# Shaping a nanobody against an SRPBCC family protein

The target was an SRPBCC family protein from Amycolatopsis, and the sequence used may represent just one domain of it.

Target sequence: MTWDKTSTRTLAVDPAALWDVLADVENWPRWDPDVARVELHGPITAGSTGFLYPSGGFRGSVHAKIAKDFTFTAWRPGHEFTLRQPVPLGRMDLRLSVAAVPGGAELTQRVVLDTPLRAVMVRIIGADIVANFGRKCDALTRLATANAT

The binder was a nanobody (VHH) of 126 residues, numbered here sequentially along the chain rather than by an antibody scheme.

Starting binder sequence: QVQLVESGGGLVQAGGSLRLSCAASGRTSSTSIMGWFRQAQGKEREFVATIIVRDDETYYTNSVKGRFTISRDDATNTVYLQMNSLKPEDTAIYYCAAFVFYLYGGRLVSTDETYWGQGTQVTVSS

Predicted starting complex, target first:
């Protein structure tokens, strides 16, 4: 059972500058409102892992217990990555892709929830990821524009 | 650690009703979703119903909608499955499940803790 949602927007930015912002994984909090910190377990390539620390909420817990494990199941510099995180009885894949188009860059976000509990997980996390796409695009546009100048 | 104990299974005629119970104990304050799964002989375990602990929102597989109702008693940490209009194809071992994860700013933080009960047999005769 899967839930699969794709969102696409054209950003008036240089595609390479956009990719540089996306590839700067430890600075994702600058554009993703749901990420407080990212901790990489080495150089980035397909198969690389890390911890993602969400913003807000509970304080004072052990960092490893509040972090979400993730794996890059795909990493194609200049083009796309796929981030995999476990969810109950399954997984969530988040893919971000950059394509050059007339006037700038096309950003595509694909979210896949593969679990028998997908209706619940959409309510808990999937809907927010989709709803926040516009805010992410606005922040990414500002950051990619600043880096180009 | 969460321990889950199911009860209420048994033999019932088609069209009848049963109420399953699942008592949860241990570190239950971290449980975010509870639910019921079932496994018929020769088949894989399948989703039946879930309830979100925080707000009691419920979800069902299509084949049981309108016939089964999941509910929860917060005071006793017990989840129920009311099964009405039972059919022979509902015959299975029914398992209670608890999915433990932490919400931090509305987001999941840990997903590796899933607990299962021992199962209770439900047999629906023609």
């Amino acid at each position: 059972m899967t839930w699969d949602k794709t969102s696409t927007r054209t950003l008036a930015v240089d595609p390479a500058a956009l990719w540089d912002v996306l590839a700067d994984v430890e600075n994702w909090p600058r554009w993703d409102p749901d990420v407080a910190r990212v901790e990489l377990h080495g150089p980035i390539t397909a198969g690389s892992t890390g911890f993602l620390y969400p913003s807000g909420g509970f304080r004072g817990s052990v960092h490893a217990k509040i972090a979400k494990d993730f794996t890059f199941t795909a990493w194609r510099p200049g083009h796309e990555f796929t981030l995999r995180q476990p969810v109950p009885l399954g997984r969530m894949d988040l893919r971000l892709s950059v394509a050059a188009v007339p006037g700038g860059a096309e950003l595509t976000q694909r979210v896949v929830l593969d679990t028998p509990l997908r209706a619940v997980m959409v309510r808990i996390i999937g809907a927010d990821i989709v709803a926040n796409f516009g805010r992410k695009c606005d922040a990414l546009t500002r950051l990619a524009t600043a880096n180009a100048t | 650690q969460v321990q889950l104990v199911e009860s209420g299974g048994g033999l019932v005629q088609a069209g009848g009703s049963l109420r399953l119970s699942c008592a949860a104990s241990g570190r239950t304050s971290s449980t975010s979703i509870m639910g019921w799964f079932r496994q018929a002989q020769g088949k894989e375990r399948e989703f039946v119903a879930t309830i979100i602990v925080r707000d009691d929102e419920t979800y069902y597989t299509n084949s049981v909608k309108g016939r089964f109702t999941i509910s929860r008693d917060d005071a006793t940490n017990t989840v129920y499955l009311q099964m009405n209009s039972l059919k022979p194809e509902d015959t299975a071992i029914y398992y209670c499940a608890a999915f433990v994860f932490y919400l931090y700013g509305g987001r999941l933080v840990s997903t590796d803790e899933t607990y299962w009960g021992q199962g209770t047999q439900v047999t629906v005769s023609s």

The site on the target included a helical stretch bearing A119, V120, M121, R123, I124 and I125, with the loop residues P88, L89 and L117 adding hydrophobic surface. Elsewhere in the site lay the target's D34, a glycine-rich segment from P54 to G57, and K65, I66 and K68. Each variant was made from the best design so far and compared with it. All structures and binding outcomes described here came from computation, and none was measured.

## The CDR loops around the helix

Predicted affinity for the E57->D variant stayed about the same. In CDR2, E57 had rested against the target's R123 and formed a salt bridge with it. The shorter aspartate gave up the packing but kept the bridge, suggesting that the charge mattered more than the reach. E57 was retained.

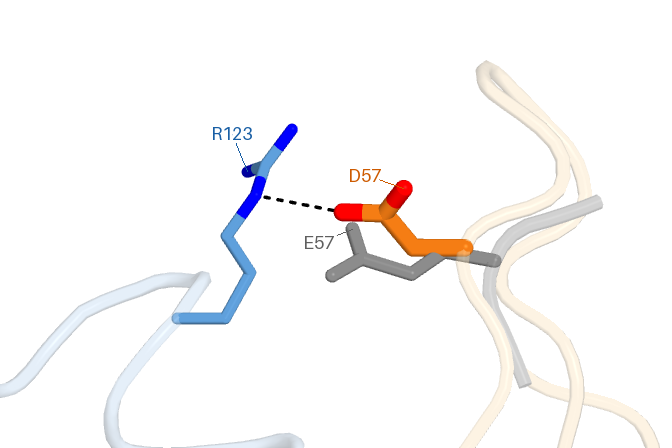
Close-up of E57->D, with the old side chain in gray, the new one in orange and the target's R123 in blue. In every panel, a dashed line is a polar contact in that particular model; the discussion ignores those that don't recur across predictions.

With T111->L in CDR3, modelled binding was essentially unchanged. The threonine had no steady contact with the target, and leucine only grazed the target's K65. The extra hydrophobic bulk apparently found little to bury itself against, and the edit was set aside.

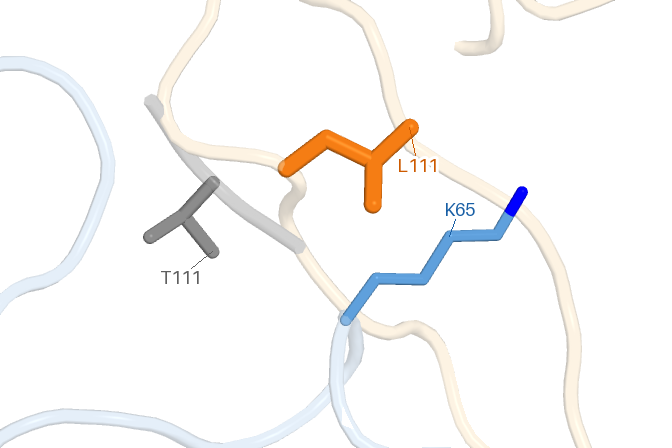
T111->L near the target's K65, with the old binder laid onto the new pose.

The I33->R variant was expected to bind far more weakly. I33, in CDR1, had sat against the target's V120, whereas the arginine variant could not be placed on the target with confidence. A long, charged side chain probably suited this hydrophobic spot poorly, though no reliable structure was available to show how. I33 stayed.

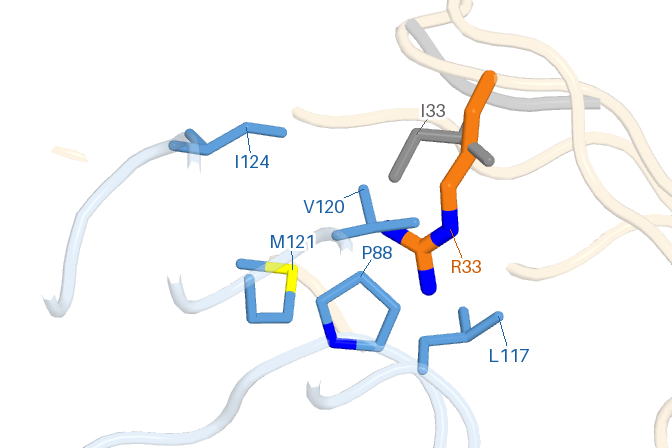
The I33->R variant laid onto the earlier design's pose, with the target's P88, L117, V120, M121 and I124.

## CDR3 beside the target's K65 and K68

For L108->F, predicted binding stayed roughly where it was. Leucine had leaned on the target's I124, while phenylalanine merely brushed the target's K68, and the neighbouring binder residue V109 lost its hold on the target's I66. These losses did not explain the even result. L108 was kept.

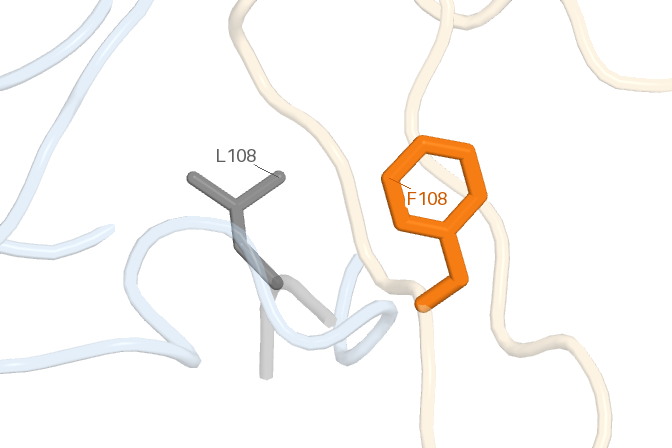
L108->F, with the old binder laid onto the new pose and no target residue close enough to be drawn.

Predicted affinity went up for S110->P. The serine had only skimmed the target's K65. Proline nestled against the target's P88, M121 and I125, and its backbone formed a hydrogen bond to the target's K68. A close approach of like charges, between binder R54 and target R123, also disappeared. The compact, nonpolar ring probably suited this hydrophobic patch, and it may have stiffened CDR3 too. This variant became the best design so far.

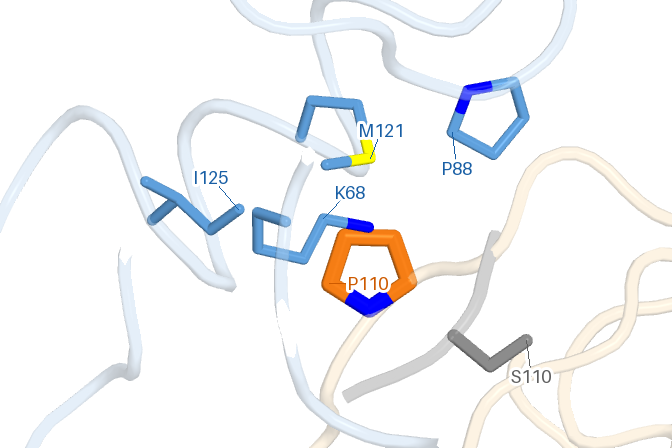
S110->P with the target's K68, P88, M121 and I125, the old binder laid onto the new pose.

Relative to that proline-bearing design, V109->I left computed binding about the same. Valine now lay only lightly against the target's P54 and I66, and the larger isoleucine made fuller contact with the target's P54 and K68. Binder R107 also gained a hydrogen bond to the backbone of target S55. The additions brought no clear predicted benefit, so V109 remained.

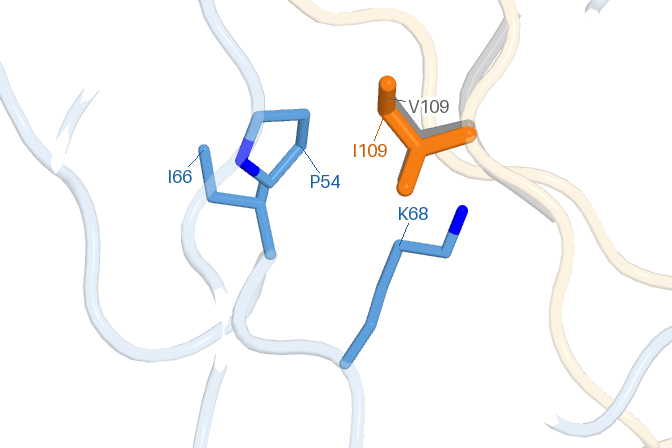
V109->I beside the target's P54, I66 and K68.

The Y102->H variant was expected to bind about as tightly as the best design so far. Tyrosine had lain against the target's K65. Histidine kept that contact and added a hydrogen bond to the same residue's backbone, while the bond from binder R107 to target S55 appeared again. New hydrogen bonds often gain little because they replace bonds to water, which may have been the case here. Y102 was retained.

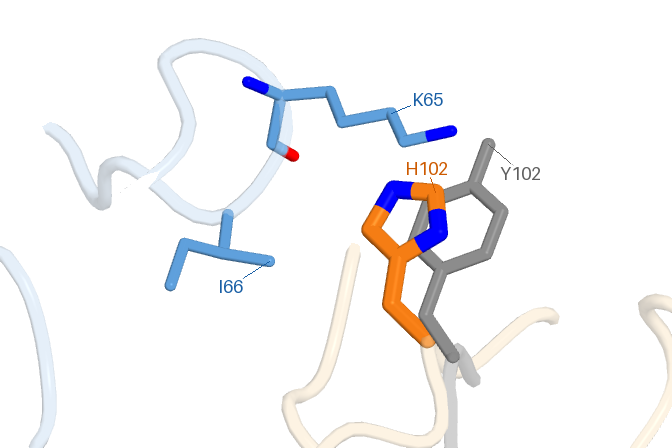
Y102->H beside the target's K65 and I66.

## The helix face at the target's V120

When it came to Y59->D in CDR2, predicted binding got worse. The tyrosine had covered the target's A119 and V120, but aspartate hardly reached A119 and lost V120 altogether. A short, charged group was probably a poor substitute for a broad ring on this nonpolar face. The edit was dropped.

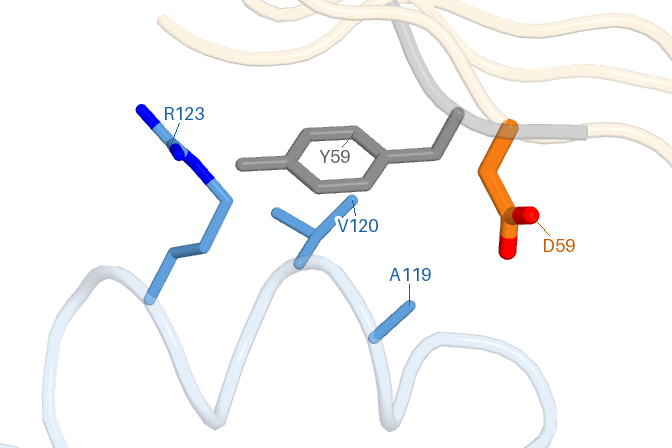
Y59->D with the target's A119, V120 and R123.

Predicted affinity fell sharply when I33->R was tried again, this time alongside P110. Isoleucine had still been in contact with the target's V120, and the arginine variant again yielded no trustworthy placement. The added proline evidently could not make up for this edit, and I33 was kept.

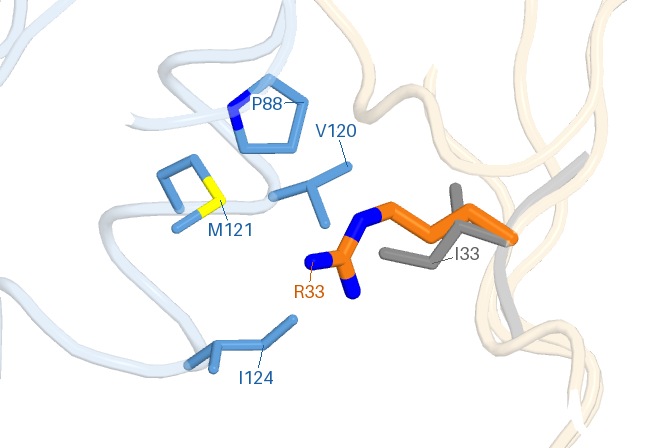
The I33->R variant laid onto the earlier design's pose, with the target's P88, V120, M121 and I124.

## In and around the hydrophobic patch

With L103->S in CDR3, modelled binding was about the same. Neither leucine nor serine made steady contact with the target, which plausibly explains why changing both size and polarity mattered so little. L103 stayed.

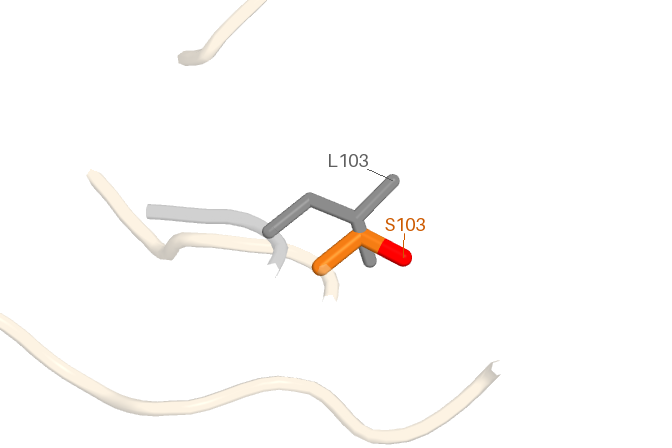
L103->S, with no target residue close enough to be drawn.

The P110->Q variant was expected to bind much more weakly. Glutamine lost proline's backbone hydrogen bond to target K68 and its packing with target M121 and I125, making only glancing contact with the target's K68, P86, V87 and P88. The binder also shifted on the target. Like the original serine, this polar residue seemed unable to fill the patch as proline did, and P110 was retained.

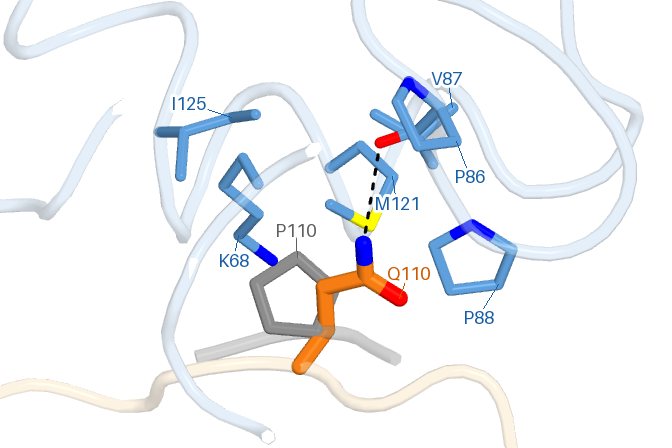
P110->Q with the target's K68, P86, V87, P88, M121 and I125.

For F101->G in CDR3, predicted binding hardly moved. Phenylalanine had touched the target's P88, M121 and I124, and glycine had no steady contact at all. Meanwhile, binder P110 gained contact with target I124, and binder D112 with target P86. These may have compensated, or the ring may have contributed less than its contacts implied. The edit was not carried forward.

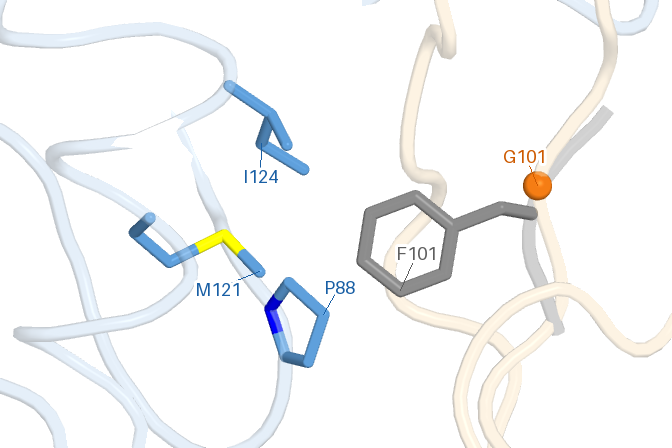
F101->G with the target's P88, M121 and I124.

Predicted affinity went down for I52->T in CDR2. Isoleucine had fitted against the target's V120 and R123, whereas the smaller, more polar threonine only just reached them. The loss of nonpolar cover on the helix was the likely cause. I52 was kept.

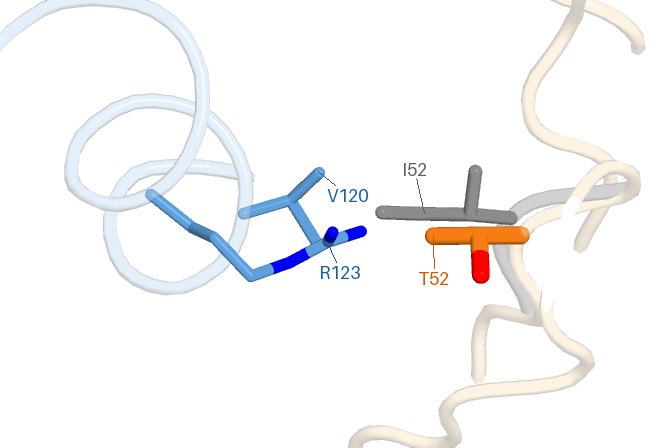
I52->T beside the target's V120 and R123.

Relative to the best design so far, F101->L improved modelled binding. In place of phenylalanine's contacts with the target's P88, M121 and I124, leucine only brushed I124. Binder Y104 gained contact with target P54, while binder P110 lost target M121. The contacts did not readily explain the gain. Given the neutral glycine result, one possibility was that the ring was dispensable and a medium-sized side chain let CDR3 settle better. This variant, carrying both P110 and L101, became the best design so far.

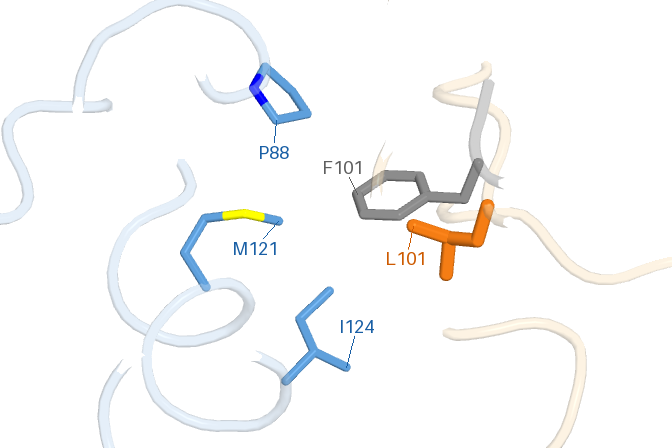
F101->L with the target's P88, M121 and I124.

## The target's glycine-rich loop and the helix face

The Y104->H variant was expected to bind about equally well. This CDR3 tyrosine had stretched along the target's P54 to G57 and I66, hydrogen bonding to the backbone at target G57 and S61. Histidine kept most of that packing and bonded to the target backbone at P54, G56 and G57. Either polar ring seemed to suit a loop whose glycines leave the backbone exposed. Y104 remained.

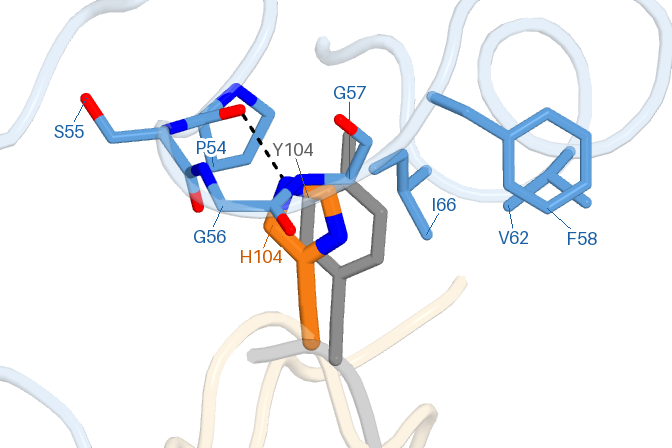
Y104->H with the target's P54 to F58, V62 and I66.

When it came to R107->F in CDR3, predicted binding got far worse. Arginine had formed a salt bridge with the target's D34 and a hydrogen bond to the backbone of target S55, and the phenylalanine ring could make neither. It lay instead against the target's W28, D32, L83 and L94 in a shifted pose, in which binder L108 lost target I124 and binder P110 lost its bond to target K68. The arginine therefore appeared to anchor the loop, and it was kept.

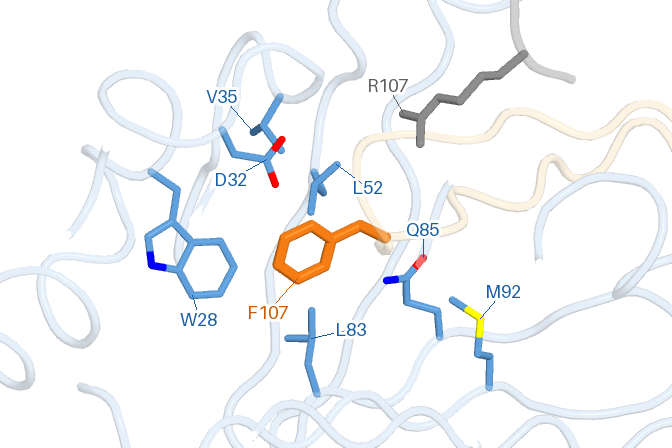
R107->F with target residues including W28, D32 and L83, the old binder laid onto the new pose.

Predicted affinity dropped for Y59->I. Isoleucine met the same target residues as tyrosine, A119 and V120, so the contacts alone did not account for the loss. Together with the aspartate result, this suggested that the position benefited from tyrosine's size or flat shape, and that hydrophobicity alone was not enough. Y59 stayed.

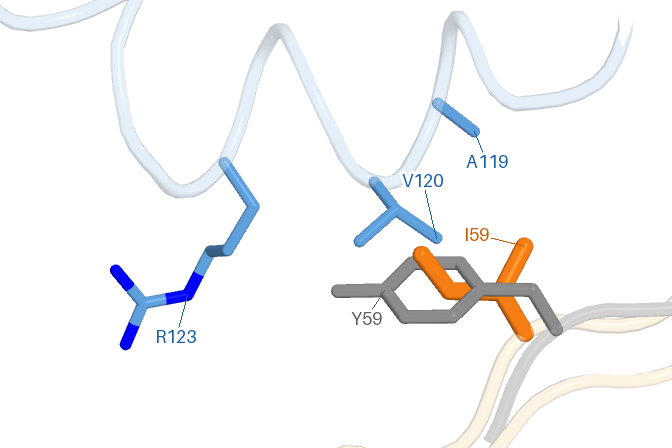
Y59->I with the target's A119, V120 and R123.

With G105->L in CDR3, computed binding deteriorated. Glycine had formed a backbone-to-backbone hydrogen bond with the target's G56. Leucine replaced it with packing against target G56 and G57, and binder Y104 lost contact with target P54. Adding a side chain probably hindered the close approach of the two backbones. G105 was retained.

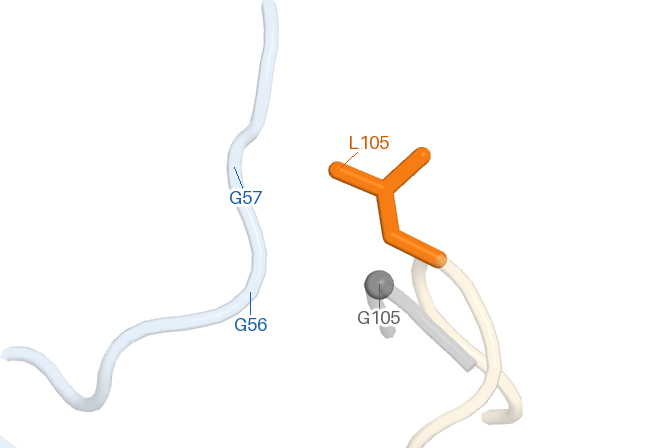
G105->L beside the target's G56 and G57.

## The interface as a whole

The best design overall carried S110->P + F101->L. It was predicted to bind far better than the starting nanobody, and its interface was modelled with confidence.

Final binder sequence: QVQLVESGGGLVQAGGSLRLSCAASGRTSSTSIMGWFRQAQGKEREFVATIIVRDDETYYTNSVKGRFTISRDDATNTVYLQMNSLKPEDTAIYYCAAFVLYLYGGRLVPTDETYWGQGTQVTVSS

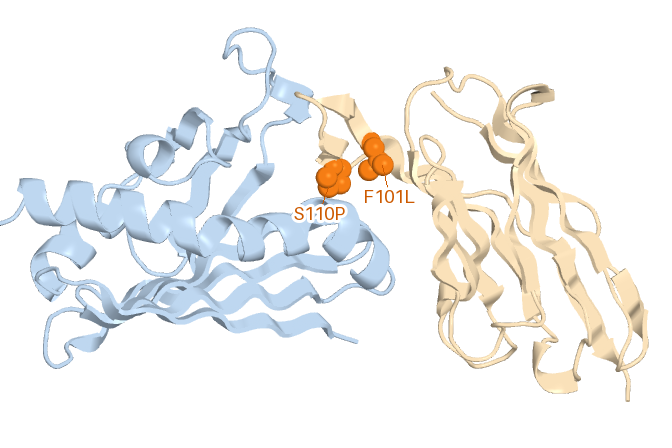
The whole final complex, with the target in pale blue, the binder in pale orange and the side chains that differ from the start as orange spheres.

The predictions favored a binder that covered the target's hydrophobic helix face, with isoleucine at binder positions 33 and 52 and tyrosine at 59, all meeting target V120. They favored proline at binder position 110, against target P88 and I125, and leucine over phenylalanine at 101. Binder F37, F47, F99 and W116 covered the patch formed by target P88, L89 and L117, although they were never varied.

For the polar contacts, the predictions favored arginine at binder position 107 opposite target D34, and glycine at 105 against the target's loop. Tyrosine or histidine served at binder positions 102 and 104, and either acidic residue at 57, which joined binder D55 in pairing with target R123.

The changes to avoid, according to the predictions, were charged or smaller side chains facing target V120, a polar replacement for binder P110, bulk at 105 and loss of the arginine at 107. Extra bulk at binder positions 108, 109 and 111 offered no predicted gain.